Scientist: The target is the anti-sigma factor antagonist from Dactylosporangium: MNSDRRSGSGLTITAAAGPGGVVLVASGALDYHSSEHFAAAVNEAFADGAAELVAELSALSYCDSSGVAALVRAHKQAMREGRRFVVRNPDTTLSRVLALTGLDSVLTIEH

The starting nanobody, numbered sequentially, is: DVQLQASGGGSVQAGGSLRLSCVASQNITGLMVPGWYRQVPGSQRERVALIPHDDSLYAGSVEGRFTISRDNAKNSIYLQMNNLKPEDSAVYYCRAVNGDAYWGQGTQVTVSS

The two are predicted to dock like this:
């Protein structure tokens, strides 16, 4: 098991194989305490050669401004490296924030 | 409700610089995705720069020339605008989300050639 002991942040990430690369299933809170944990998981997936990285957020219960920043950083990293980053199944609250801020025209969002 | 007060607009010649300020009535660390937008009469407001926490995103037309920043102690968000061009002329609005979207009053930026 590749569990990260730093996950005392209230975020749990499980990596699974996906059609184009890696799916990171995130549960709990994506916030200022956990954003580095998320970033580390993204870095690991891209370092392992994933062409596409999906952040599956259906089990995510909380996302604040630091969490949104972590999604933006993953997007920017994917663009720098010629990879694809997808945000999948954001909840109603996060979807509203992304729409109101116009980030839904920057991020690739799927449901 | 969040109240946002934007200031710092003015008239400059092309190539000049301006710094916009936006002061929030609440602690800005609790605001989702603060940012700056602009509007030319007859057009929709367009996104200029966002600062979700300590990261930043820019419209392509301003990247490399504008810098968004924040000062949490002053509940303030700033837009440093360098190498201004006539097409940057617009009313600039700060914006934040806290459940709903909240807009500041606009501040006019006019860049003459």
């Amino acid at each position: 098991m590749n569990s990260d002991r730093r996950s005392g942040s209230g975020l749990t990430i499980t990596a699974a194989a996906g059609p184009g690369g890696v799916v990171l299933v995130a549960s709990g809170a994506l916030d200022y305490h956990s954003s580095e944990h998320f970033a580390a998981a993204v870095n690991e997936a891209f370092a392992d050669g994933a062409a596409e990285l999906v952040a599956e957020l259906s089990a995510l219960s909380y996302c604040d401004s630091s969490g949104v920043a972590a999604l933006v950083r993953a997007h920017k990293q994917a663009m720098r490296e010629g990879r694809r980053f997808v945000v999948r199944n954001p909840d109603t609250t996060l979807s509203r924030v992304l729409a109101l801020t116009g980030l839904d025209s920057v991020l690739t969002i799927e449901h | 409700d969040v109240q946002l007060q934007a200031s710092g607009g003015g008239s400059v010649q092309a190539g000049g610089s301006l710094r916009l300020s936006c002061v929030a009535s609440q602690n800005i660390t609790g605001l989702m995705v603060p940012g700056w937008y602009r509007q030319v009469p007859g057009s929709q407001r367009e996104r200029v720069a966002l600062i979700p926490h300590d990261d930043s995103l820019y419209a392509g037309s301003v990247e490399g020339r504008f810098t968004i920043s924040r000062d949490n102690a002053k509940n303030s968000i700033y837009l440093q605008m360098n190498n201004l061009k006539p097409e940057d002329s617009a009313v600039y609005y700060c914006r934040a989300v806290n459940g709903d979207a909240y807009w500041g009053q606009g501040t006019q930026v006019t860049v003459s050639s």

Colleague: Every structure and outcome here is a computed prediction, not a laboratory measurement.

Scientist: Is the binder's P52→V variant, in CDR2, better, worse or the same for binding?

Colleague: Better, as predicted, so it becomes the incumbent. Proline meets only target A69, while valine also reaches V72 and L103, probably filling that hydrophobic helical patch more fully. Other contacts shift too: binder R47 gains target V106, while binder D54 loses its salt bridge to target R73.

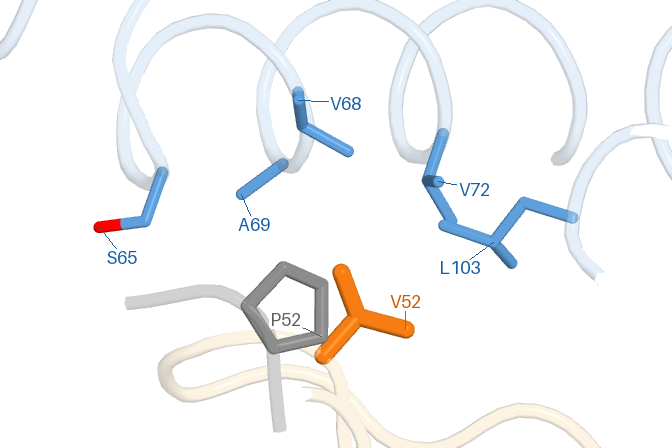
P52→V, with the old side chain gray, the new one orange, and target residues including A69, V72 and L103 blue. These views use one predicted model apiece and draw its polar contacts as dashes; the discussion ignores those that don't recur across predictions.

Scientist: How would M32→F, V33→A, H53→A and N98→G together change engagement?

Colleague: They greatly weaken predicted engagement. In the incumbent, CDR1's M32 and V33 rest against target T101, and binder H53 against target A69; N98 has no stable partner. The variant cannot be placed reliably, and no single mutation can be blamed.

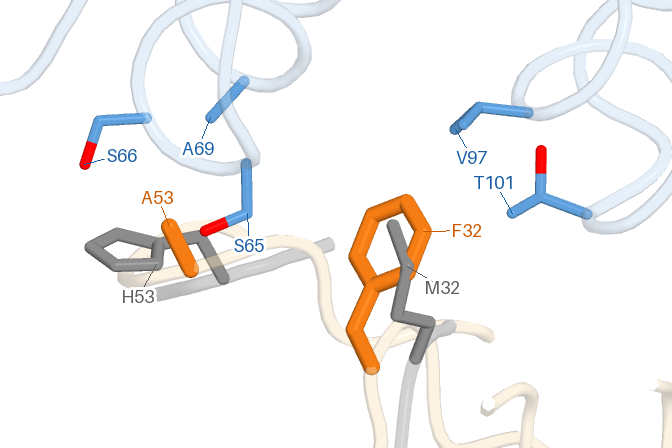
M32→F and H53→A with target A69, V97 and T101.

Scientist: Where does a variant with L50→I, V52→I, L57→H and V97→A stand?

Colleague: Far behind the incumbent in predicted binding. Binder V52 and L57 share target V72, binder V97 covers target L100 and T101, and binder L50 grazes target L103. No dependable arrangement emerges, perhaps because several nonpolar contacts change at once.

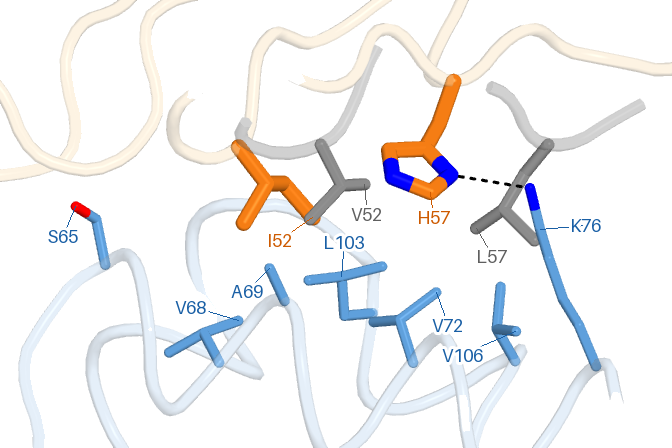
V52→I and L57→H with target V72, K76, L103 and V106.

Scientist: In what direction, if any, would V97→I move binding?

Colleague: Downward, the prediction says. This CDR3 valine sits against target L100 and T101. Isoleucine keeps the chemistry but adds a carbon, and the placement becomes uncertain, suggesting little spare room.

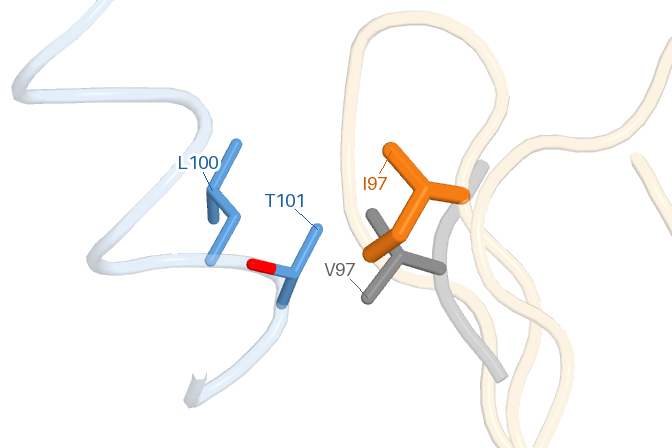
V97→I with target L100 and T101.

Scientist: Is the binder improved by V97→E?

Colleague: It appears not; predicted binding worsens sharply, with no trustworthy placement. Glutamate would bring both length and charge to a spot beside the target's nonpolar L100, which plausibly explains the steeper fall.

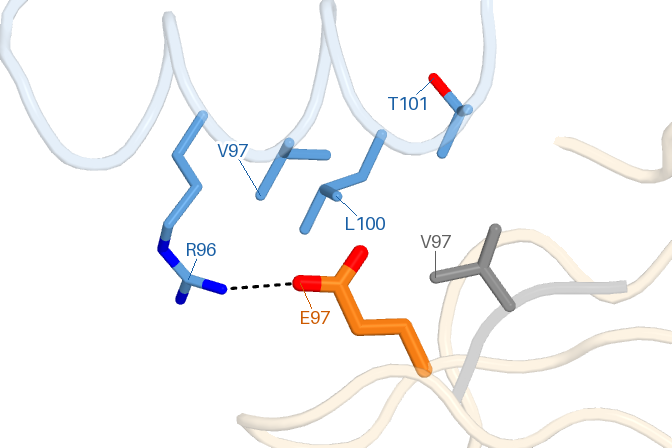
V97→E with target R96, V97, L100 and T101.

Scientist: Is L57→W better, worse or the same?

Colleague: Much worse, by prediction. This CDR2 leucine nestles against target V72, K76 and V106. The variant finds no clear seat, so tryptophan may be too bulky there.

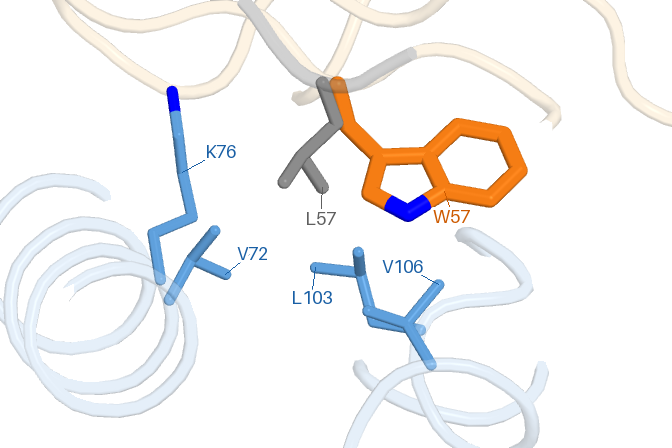
L57→W with target V72, K76 and V106.

Scientist: How would R95→Y change engagement?

Colleague: It weakens modelled engagement severely. The CDR3 arginine hydrogen-bonds to the backbone of target L100. Tyrosine probably cannot match that flexible reach, though its own contacts are unresolved.

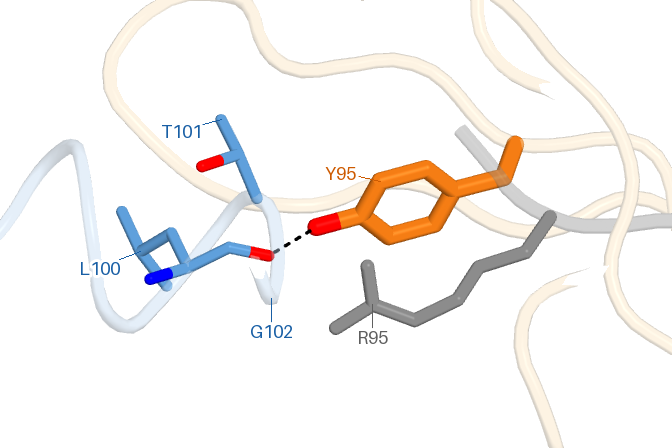
R95→Y with target L100, T101 and G102.

Scientist: Where does G99→Q stand relative to the incumbent?

Colleague: Far behind in computed binding, with no settled orientation. This CDR3 glycine only brushes target L100, so contacts don't explain the loss.

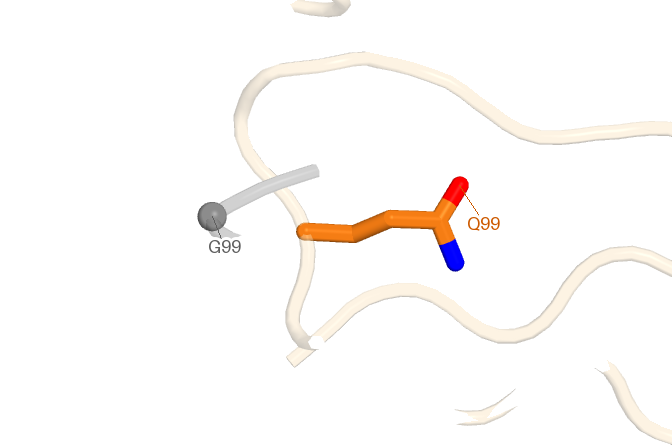
G99→Q, with no target residue close enough to draw.

Scientist: Which way would M32→L, L50→H, D55→R and G99→P move binding?

Colleague: Steeply downward, as modelled. Binder D55 forms a salt bridge with target R73, which arginine might repel. But binder M32's contacts with target V97 and T101 are also at stake, as are the glancing ones made by L50 and G99. The complex is too uncertain to single out a cause.

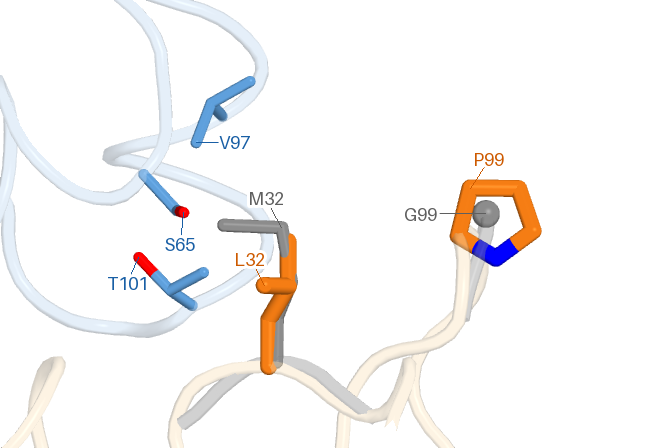
M32→L and G99→P laid onto the earlier pose, with target S65, V97 and T101.

Scientist: Is the binder improved by D55→W?

Colleague: It appears not; expected binding is far poorer, and no convincing fit emerges. Tryptophan removes the CDR2 charge paired with target R73 and adds a large ring; either could hurt.

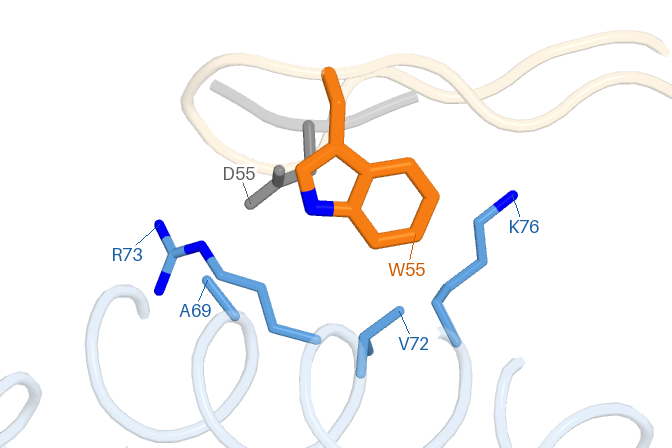
D55→W with target A69, R73 and K76.

Scientist: Is G99→L better, worse or the same?

Colleague: Much worse in the prediction, again without a reliable placement. Glycine's faint contact with target L100 explains little. Since polar and nonpolar replacements both fail, the loop may need glycine's backbone freedom or small size.

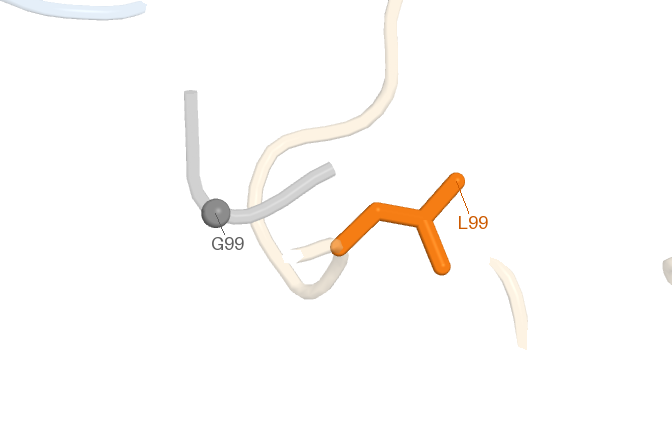
G99→L, with no target residue close enough to draw.

Scientist: How would D55→E change engagement?

Colleague: It strengthens predicted engagement and joins V52 in the incumbent. Aspartate pairs with target R73 alone; glutamate bridges to both R73 and K76 and touches A69, so the same charge with a longer reach seems to suit this basic patch. Binder D54 also regains its bridge to target R73, and binder H53 its hydrogen bond to target S66.

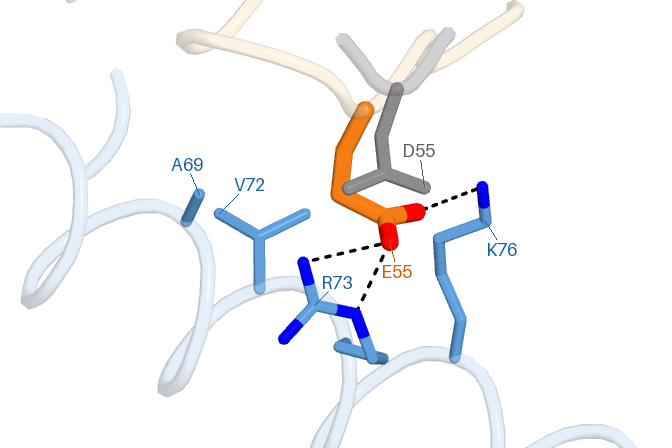
D55→E with target A69, R73 and K76.

Scientist: Where does a variant with E55→P, S56→N, V97→A and D100→E stand?

Colleague: Far behind in predicted binding, its geometry undetermined. It gives up the acid facing target R73 and K76 and trims the valine facing target L100, both plausible costs. Binder S56 bonds to target K76 through its backbone and binder D100 has no lasting contact, but neither mutation can be ruled out.

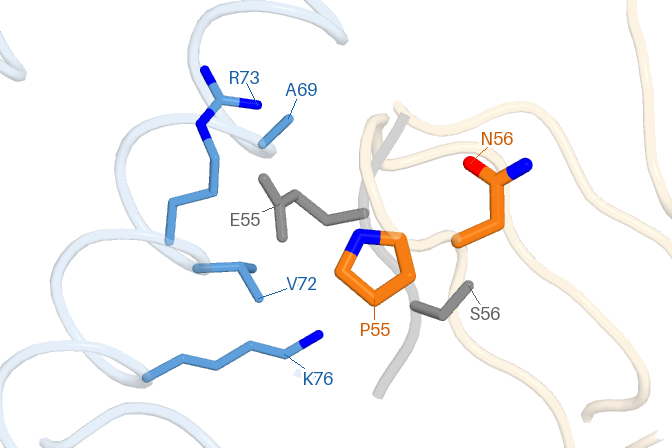
E55→P and S56→N with target R73 and K76.

Scientist: In what direction would G30→N, M32→L, H53→A and S56→T move binding?

Colleague: Upward, by prediction, and all four carry forward. The contacts don't show why. Binder position 30 still has no steady partner, 32 remains peripheral, and T56 keeps the backbone hydrogen bond to target K76. A53 even loses the hydrogen bond to target S66 and only skims that helix.

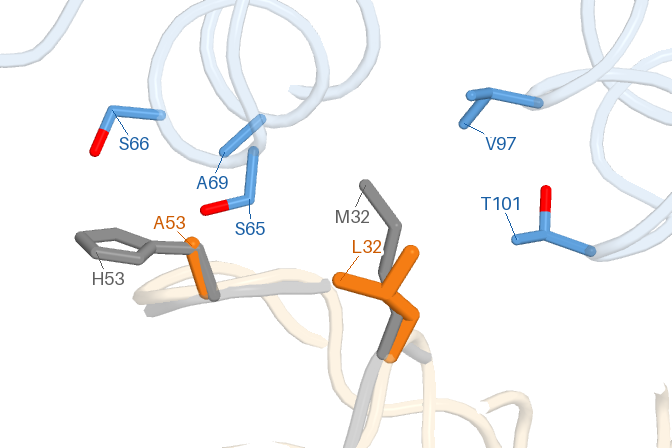
H53→A and M32→L with target S65, S66, A69 and T101.

Scientist: Is the binder improved by A101→G?

Colleague: It appears not; modelled binding worsens greatly. This CDR3 alanine hardly reaches target L100, and glycine holds no contact. Elsewhere, binder L50 gains target L103, but binder R47 loses its hydrogen bond to target S105, and binder V52 loses target V72 and L103. A looser loop may be shifting the whole interface.

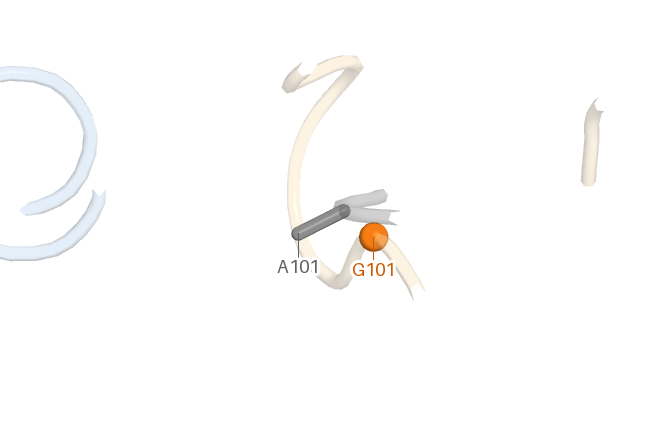
A101→G, with the old binder laid onto the new pose and no target residue close enough to draw.

Scientist: Is V52→L better, worse or the same?

Colleague: Much worse, as computed, with no credible docking. The incumbent's valine fits among target V68, A69, V72 and L103. Proline apparently underfills this site, while leucine may be too long for it.

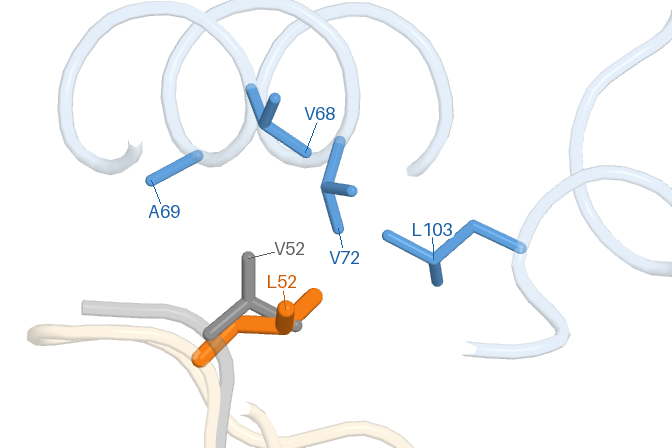
V52→L with target V68, A69, V72 and L103.

Scientist: Which design is best overall?

Colleague: The one carrying G30→N, M32→L, P52→V, H53→A, D55→E and S56→T. Its predicted binding is far better than the starting design's, with moderate confidence in the interface.

Its sequence is: DVQLQASGGGSVQAGGSLRLSCVASQNITNLLVPGWYRQVPGSQRERVALIVADETLYAGSVEGRFTISRDNAKNSIYLQMNNLKPEDSAVYYCRAVNGDAYWGQGTQVTVSS

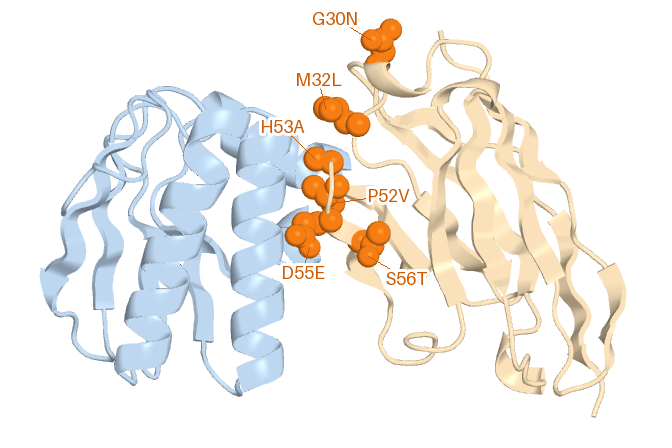
The final complex, with the target pale blue, the binder pale orange and side chains that differ from the start as orange spheres.

Scientist: What does this target want from a binder?

Colleague: The predictions favor closely sized nonpolar side chains against its helices: valine at binder 52 for target V68, A69, V72 and L103, leucine at 57 for target V72 and V106, and valine at 97 for target L100 and T101. They also favor an acid at binder 55, preferably glutamate, facing target R73 and K76, and arginine at 95 for the backbone of target L100.

Supporting contacts, none isolated by a variant, run from binder V33 to target T101, R47 to S105 and V106, D54 to R73, and the T56 backbone to K76.

The predictions disfavor enlarging binder V52, L57 or V97, placing an acid at 97, or dropping the charge at 55 or 95. They also favor keeping binder G99 and A101, which seem to matter despite scarcely meeting the target.